A binder for this site on the Clostridium tyrosine recombinase XerD had to solve a mixed chemical problem. The largely helical surface placed aliphatic and aromatic side chains, which favor burial, beside charged groups, which are costly to remove from water without a polar partner.

Target sequence: MQSNKTCPLVEQYLDYLLIIKNRSENTILEYRTDLLMFFSYIIKLRNINIVDINFEQVNLEFIKSITLQDMYSFISYCQKSLNASAGTRARKIVSIRQFWKYLKTKAHVIENNIAEELETPKLPKRIPKYLNLEESVRLLLE

Starting minibinder, 70 residues: SEEDLELIAEFADWARRARERARAGLRRVQSLPPGSPEYEEALRRFKRYASAFEVFTQLLRSTIEEIAAQ

A model of the two together, with the target as the first chain:
């Protein structure tokens, strides 16, 4: 982990997860990867020709400027440009949602958690068909 | 305000818990043969906990300063 390329609020959150929530170091590394990837995407989107990403610019003002549309844009980018699976995209959504929840409910540095509205992509259809077992049986008997 | 005091207490608790982990980590480092893989891992964890203590102490300090400026 390179200390001179850090996002201070992300690192504070990861320390909270390690110390207060007793999460594993592997889980923390996964969240860090997801969050830095997300912020890298937003920085590049706003600065088309950027060569070096400076994560120190991801301060509170920057975070407050992020919209729900930005979050969905990132997930779409993961699907279309990086060929990420639905499961991989769901994990990235969880990482973003948990970070914004921390900022609002634990660090108390934001008033609105826009990521509450960020929804996980739908899973394959296998789940819906078992939900209607009674309906399926009824249709077969008619 | 009462909400401000509760926040200060919460961040103080975070710093205290990080310090406790750092102290336990140091004791573990001191109990291991220098240069062993176990020693190096314990040292890495100790440094992580010590760094977290500094981060939470800064959070606490800045929160106190913000409240005092009101």
């Amino acid at each position: 982990m390179q200390s001179n390329k850090t996002c201070p609020l992300v690192e504070q959150y990861l320390d909270y997860l390690l110390i207060i929530k007793n999460r594993s170091e592997n889980t923390i590394l996964e969240y860090r990867t997801d969050l830095l990837m997300f912020f890298s995407y937003i920085i590049k989107l706003r600065n088309i020709n950027i060569v070096d990403i400076n994560f120190e610019q991801v301060n509170l003002e920057f975070i407050k400027s992020i919209t729900l549309q930005d979050m969905y844009s990132f997930i779409s980018y993961c699907q279309k440009s990086l060929n990420a699976s639905a499961g991989t995209r769901a994990r990235k959504i969880v990482s973003i949602r948990q970070f914004w929840k921390y900022l609002k409910t634990k660090a108390h540095v934001i008033e609105n958690n826009i990521a509450e509205e960020l929804e996980t992509p739908k899973l394959p259809k296998r789940i819906p068909k078992y939900l209607n077992l009674e309906e399926s049986v009824r249709l077969l008997l008619e | 305000s009462e909400e401000d005091l509760e926040l200060i207490a919460e961040f103080a608790d975070w710093a205290r818990r990080a310090r406790e982990r750092a102290r336990a980590g140091l004791r573990r480092v001191q109990s291991l043969p220098p240069g062993s893989p176990e020693y190096e891992e314990a040292l890495r964890r100790f440094k992580r906990y010590a760094s977290a203590f500094e981060v939470f102490t800064q959070l606490l300090r800045s929160t106190i300063e913000e409240i005092a400026a009101q």

In the starting model, the binder's first helix laid Trp14 against target Tyr16, Ile20, Tyr102 and Lys106, while its second helix brought Arg48, Tyr49, Ala52 and Phe56 to the region around target Asp15 and Ile19. A script chose the substitutions, and each candidate was built from and compared with the current lead, initially the starting design. All structures and outcomes described here were computed, and none was measured experimentally.

## Candidate 1: positions 48 and 56

The binder was modified through p.Arg48Gln/p.Phe56Thr, and its predicted affinity fell sharply. In the second helix, Arg48 had formed a salt bridge with target Asp15, and Phe56 had covered target Asp15, Tyr16 and Ile19. The variant could not be placed reliably on the target. Losing either the charge or the aromatic surface could have been responsible.

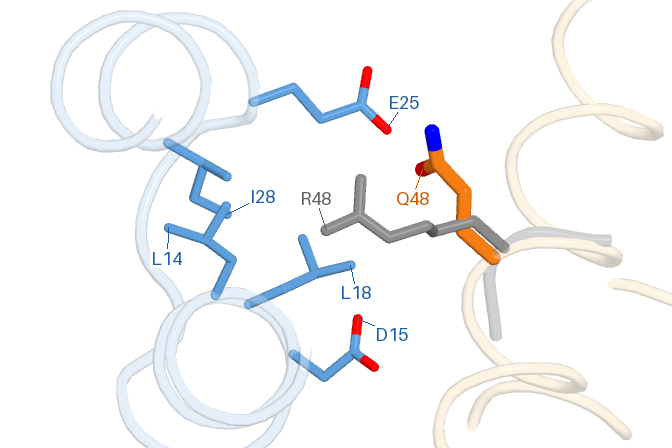
The p.Arg48Gln substitution near target Asp15 and Leu18, with the old side chain gray, the new one orange and target residues blue. Throughout, dashed lines are the polar contacts of just the one model drawn; some don't hold up in repeat predictions, and the text doesn't count them.

## Candidate 2: positions 41 and 56

The pair p.Glu41Asp/p.Phe56Leu was evaluated for its effect on binding, and the computed verdict was strongly unfavorable. Binder Glu41 had lain near the like charge of target Glu25, and aspartate kept that charge on a shorter chain. Leucine kept position 56 hydrophobic but removed its ring. No dependable complex emerged, and the two effects could not be separated.

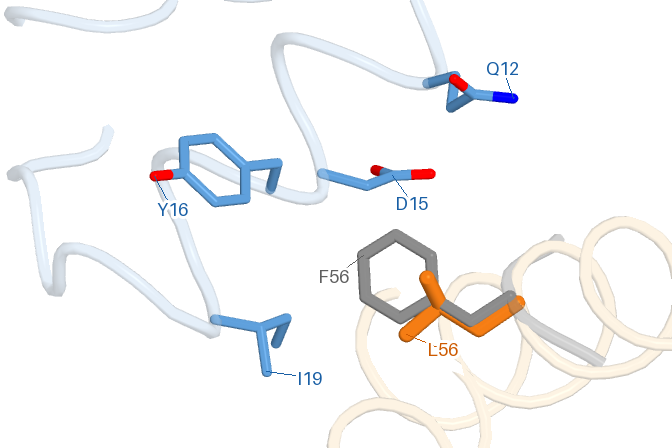
The p.Phe56Leu substitution beside target Asp15, Tyr16 and Ile19.

## Candidate 3: position 17

The substitution p.Arg17Gln weakened predicted binding to the target. Arginine and glutamine both rested against target Ile20 from the first helix. A positive charge was removed, but the contacts did not explain the decline.

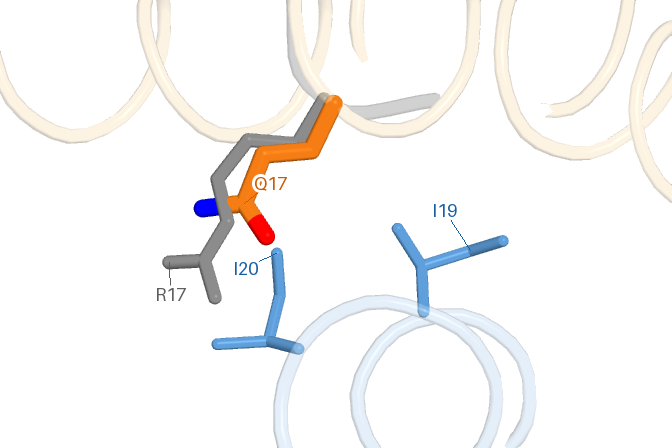
The p.Arg17Gln substitution with target Ile19 and Ile20.

## Candidate 4: positions 21 and 55

Predicted affinity for the p.Arg21Lys/p.Val55Gln variant went up, and it became the current lead. In the first helix, Lys21 kept arginine's packing against target Ile19 and its hydrogen bond to target Asn22, but gave up hydrogen bonds to the backbone of target Leu18 and Ile19. In the second helix, Val55 had rested on target Gln12, whereas Gln55 only grazed target Asp15, and binder Leu59 now met Gln12. A polar side chain may have suited this polar margin, but neither substitution could be credited alone.

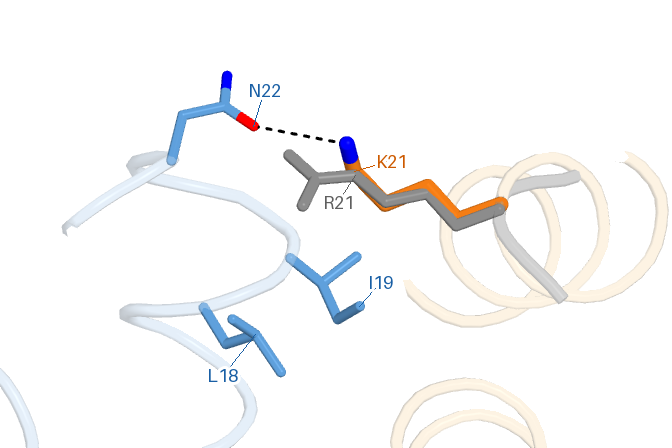
The p.Arg21Lys substitution with target Leu18, Ile19 and Asn22.

## Candidate 5: position 59

In silico, p.Leu59Phe lowered affinity for the target. Phenylalanine contacted target Gln12 as leucine had. Elsewhere, binder Arg17 gained a hydrogen bond to the backbone of target Ile20, while binder Ala52 lost the contact it made with target Ile19 in the current lead. The larger ring may have shifted the second helix at the expense of nonpolar packing.

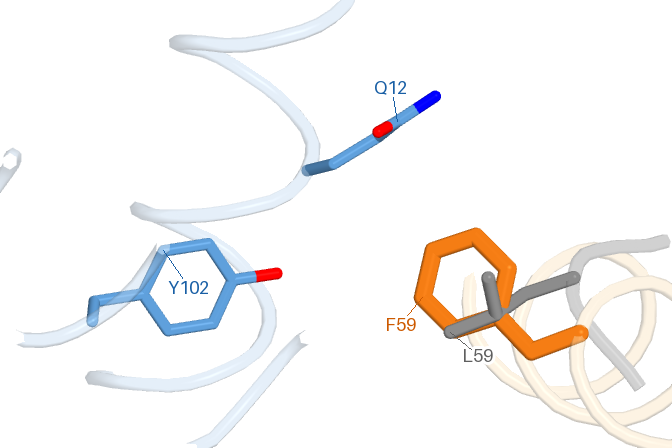
The p.Leu59Phe substitution near target Gln12 and Tyr102.

## Candidate 6: positions 52 and 59

The pair p.Ala52Arg/p.Leu59Thr amounted to a large downgrade in predicted binding. Binder Ala52 had fitted against target Asp15 and Ile19, and binder Leu59 against target Gln12, but the variant had no convincing bound arrangement. Although arginine could in principle pair with aspartate, it may have lacked room here. The accompanying threonine could also have contributed.

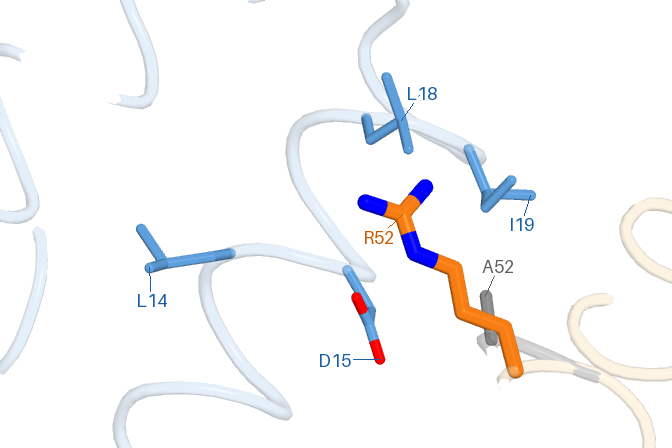
The p.Ala52Arg substitution with target Asp15, Leu18 and Ile19.

## Candidate 7: position 10

When the binder was modified through p.Glu10Ile, its modelled affinity fell steeply. Glu10, in the first helix, had only brushed target Lys106, and isoleucine made no persistent contact. Loss of charge attraction to the lysine was one possibility, but so slight a contact did not account for the size of the effect.

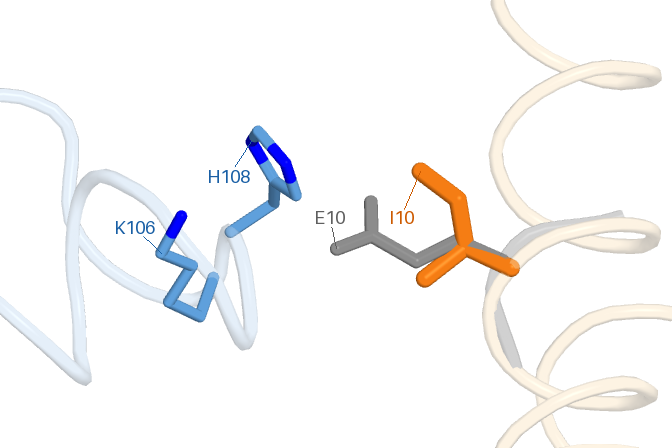
The p.Glu10Ile substitution near target Lys106 and His108.

## Candidate 8: positions 17 and 48

Evaluation of p.Arg17Lys/p.Arg48Asn returned a strongly unfavorable prediction for binding. Lysine conserved the charge of binder Arg17, which had lain against target Ile20. Asparagine, however, offered neither the charge with which binder Arg48 paired with target Asp15 nor the long chain it rested on target Leu18. That loss was a plausible cause, although it was not isolated and the complex could not be modelled reliably.

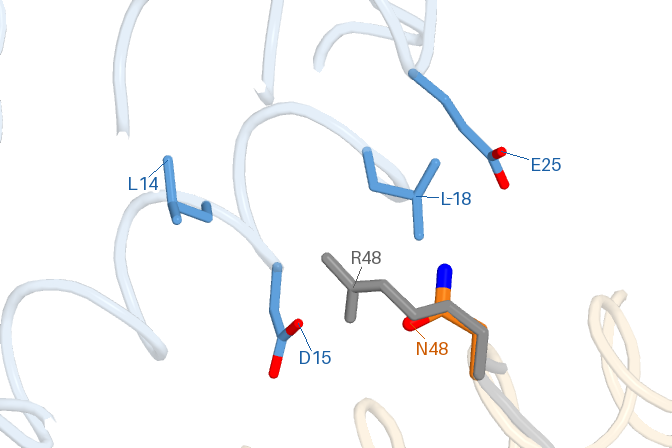
The p.Arg48Asn substitution with target Asp15, Leu18 and Glu25.

## Candidate 9: position 56

On its own, p.Phe56Leu greatly weakened predicted binding. Without the ring that had spanned target Asp15, Tyr16 and Ile19, the binder found no well-defined position. Hydrophobicity alone thus seemed insufficient, and the site probably needed a broad, flat face. This substitution could also have accounted for the outcome of candidate 2.

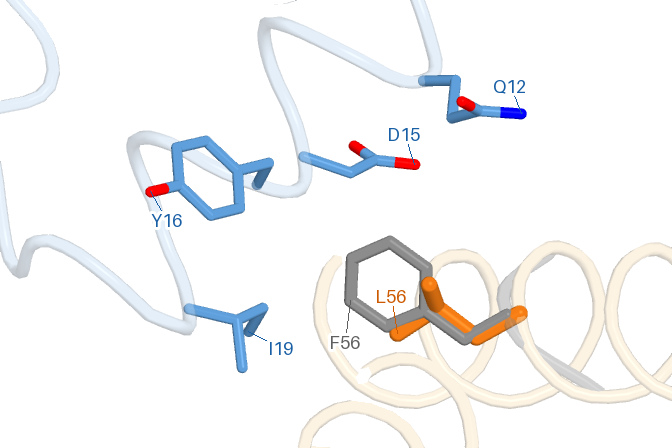
The p.Phe56Leu substitution among target Gln12, Asp15, Tyr16 and Ile19.

## Candidate 10: positions 14 and 52

Predicted affinity for the p.Trp14Met/p.Ala52Asn variant went far down. The indole of binder Trp14 had reached target Tyr16, Ile20, Tyr102 and Lys106, a surface that slender methionine was unlikely to cover. Asparagine added bulk and polarity where binder Ala52 had met target Asp15 and Ile19. Either change might have explained why no credible complex was obtained.

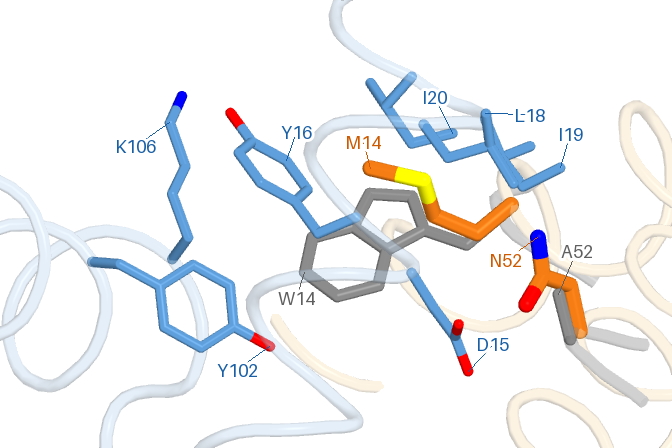
The p.Trp14Met/p.Ala52Asn substitutions with target Asp15, Tyr16, Ile19, Ile20, Tyr102 and Lys106.

## Candidate 11: positions 11 and 18

In silico, p.Phe11Val/p.Ala18Val lowered affinity severely. Binder Phe11 had touched target Ala107, and binder Ala18 had sat against target Ile19. Valine shrank the former side chain and enlarged the latter, and its β-branching generally suits helices poorly. With the variant's placement uncertain, lost packing, crowding and a less stable first helix could not be distinguished.

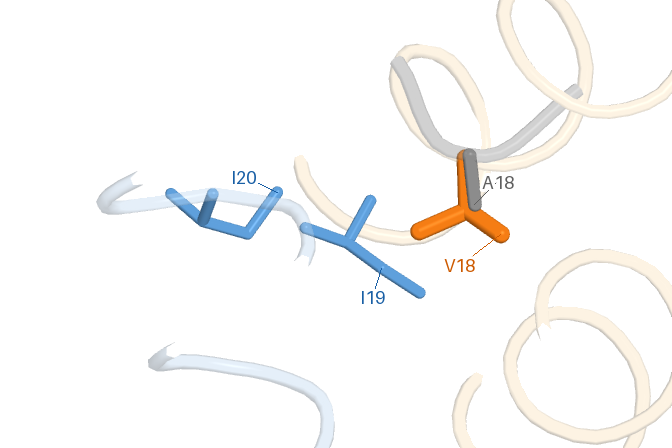
The p.Ala18Val substitution beside target Ile19 and Ile20.

## Candidate 12: position 52

The single substitution p.Ala52Val represented a major downgrade in computed binding. Alanine's methyl group had nestled against target Asp15 and Ile19, whereas valine yielded no trustworthy complex. Together with the arginine and asparagine variants, this suggested that the second helix approached the target too closely here to admit a larger residue.

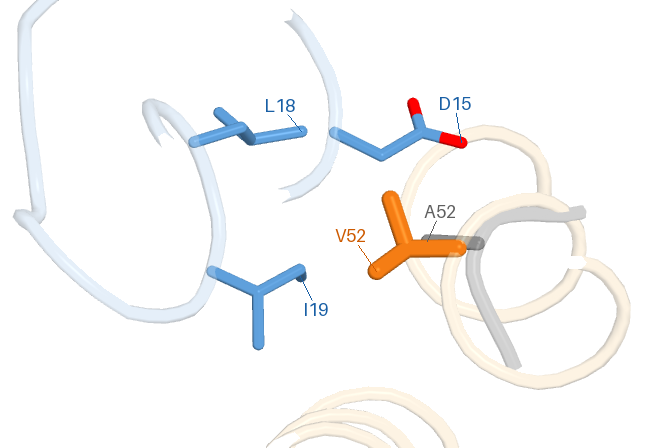
The p.Ala52Val substitution with target Asp15, Leu18 and Ile19.

## Candidate 13: position 11

The binder was modified through p.Phe11Tyr, and its predicted affinity rose. Where phenylalanine had leaned on target Ala107, tyrosine formed a hydrogen bond to the backbone of target Lys106. Binder Glu10 also gained a salt bridge with that lysine, although binder Leu59 left target Gln12. The added hydroxyl probably helped anchor the first helix while preserving the aromatic ring. This candidate became the current lead, carrying Lys21 and Gln55 forward.

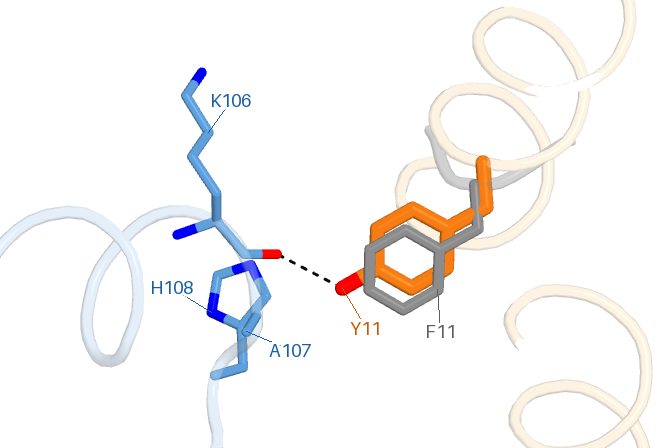
The p.Phe11Tyr substitution with target Lys106, Ala107 and His108.

## Candidate 14: positions 7 and 56

The pair p.Leu7Ile/p.Phe56Ile was assessed, and the predicted effect on binding was highly unfavorable. Binder Leu7 had contacted target His108, and binder Phe56 had covered target Asp15, Tyr16 and Ile19. The variant's bound geometry remained unresolved. The result matched every other removal of the ring at position 56, although a contribution from Ile7 could not be excluded.

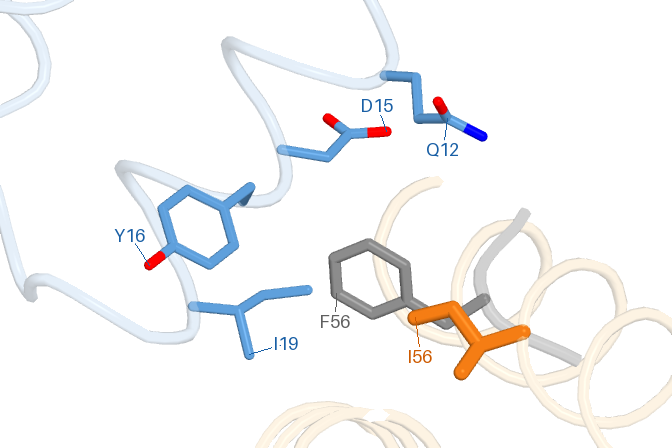
The p.Phe56Ile substitution beside target Asp15, Tyr16 and Ile19.

## Candidate 15: position 55

The substitution p.Gln55Phe weakened modelled binding by a wide margin. In the current lead, binder Gln55 lay against target Gln12, and phenylalanine did likewise. Binder Phe56 gained contact with target Ile20, but binder Trp14 lost target Tyr102, and binder Lys21 lost both its packing with target Ile19 and its hydrogen bond to target Asn22. The bulky ring appeared to reseat the binder at the expense of the first helix.

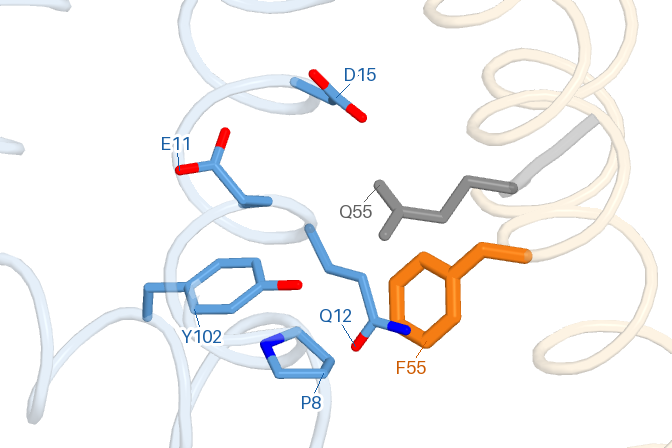
The p.Gln55Phe substitution near target Glu11, Gln12 and Asp15.

## Candidate 16: positions 55 and 61

Predicted affinity for the p.Gln55Val/p.Arg61Ala variant stayed about the same, and the current lead was retained. The restored valine still touched target Gln12, and binder position 61 had no lasting contact before or after. A salt bridge between binder Arg45 and target Glu25 disappeared without evident net cost. Glutamine therefore seemed dispensable at position 55.

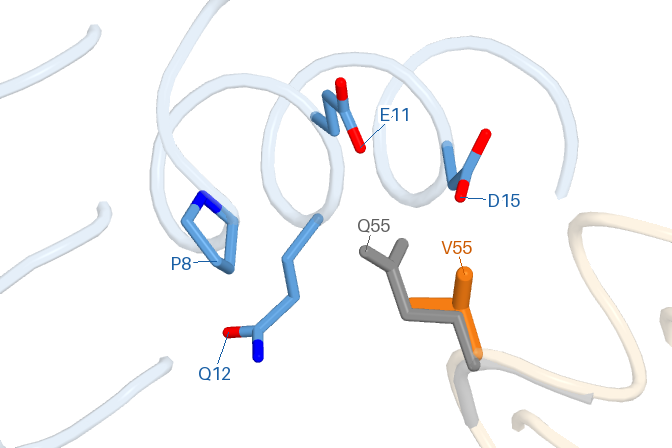
The p.Gln55Val substitution with target Pro8, Glu11, Gln12 and Asp15.

## Candidate 17: position 53

In silico, p.Phe53Leu did not appreciably alter affinity, and it was not carried forward. Neither side chain engaged the target consistently. The contrast with the same exchange at position 56, about one helical turn away, suggested that a ring's value depended on whether it faced the target.

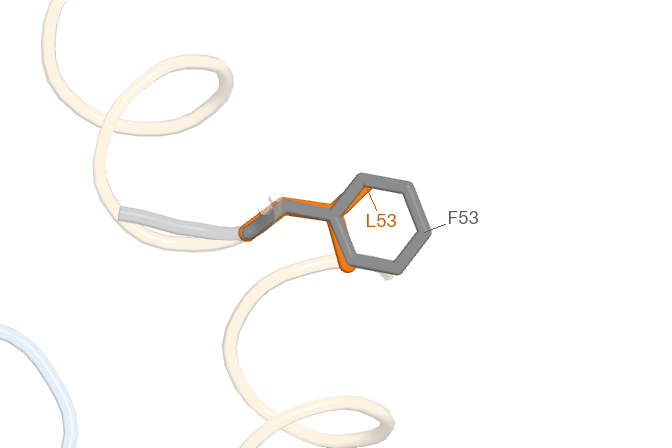
The p.Phe53Leu substitution, with no target residue near enough to be drawn.

## Candidate 18: position 17

Applied to the current lead, p.Arg17Gln was essentially neutral for predicted binding and was not adopted. Glutamine again preserved the contact with target Ile20. Because the same substitution had been unfavorable in the starting design, its effect may have depended on the surrounding sequence, although the local contacts did not show how.

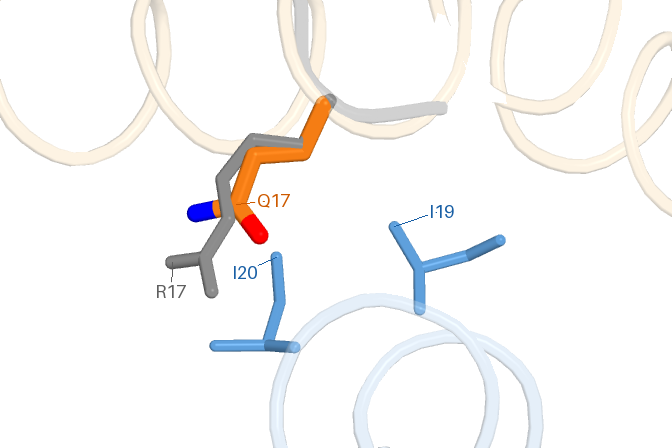
The p.Arg17Gln substitution beside target Ile19 and Ile20.

## Candidate 19: positions 17 and 46

With the binder modified through p.Arg17Gln/p.Phe46Tyr, expected affinity held roughly steady. Binder Gln17 remained against target Ile20, and neither aromatic residue at position 46 in the second helix made sustained contact. Binder Leu59 returned to target Gln12 without apparent benefit, and the current lead was kept.

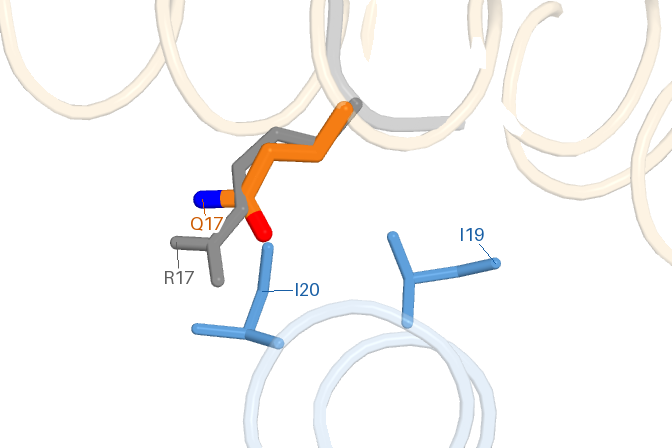
The p.Arg17Gln substitution near target Ile19 and Ile20.

## The resulting design and the preferences of the site

The best design overall was candidate 13, which carried p.Phe11Tyr/p.Arg21Lys/p.Val55Gln. It was predicted to bind far better than the starting design, and its interface was modelled with confidence.

Final sequence: SEEDLELIAEYADWARRAREKARAGLRRVQSLPPGSPEYEEALRRFKRYASAFEQFTQLLRSTIEEIAAQ

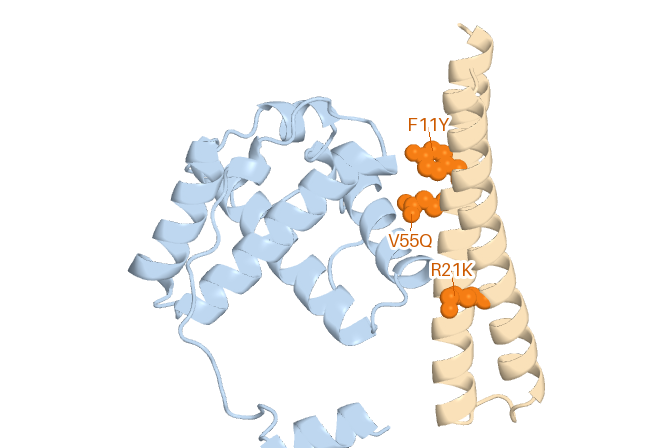
The whole final complex, with the target pale blue, the binder pale orange and the side chains of p.Phe11Tyr/p.Arg21Lys/p.Val55Gln as orange spheres.

The predictions favored a binder that combined large aromatic and very small side chains over target Tyr16, Ile19 and Ile20. The clearest evidence supported phenylalanine at binder position 56 and alanine at 52. Binder Trp14 and Ala18 fitted the same pattern but were changed only in pairs, while Tyr49, against target Leu18 and Ile19, was never varied.

Around this core, the models favored polar complementarity. Binder Tyr11 and Glu10 engaged the backbone and side chain of target Lys106, respectively, and each was supported by a single substitution. Less direct evidence supported binder Arg48 opposite target Asp15 and binder Lys21 beside target Asn22. Binder positions 17, 46, 53 and 61 tolerated the changes tried in the final design, and position 55 accepted glutamine or valine. The predictions argued against aliphatic replacements for binder Phe56, added bulk at 52, isoleucine in place of Glu10, and phenylalanine at 55 or 59.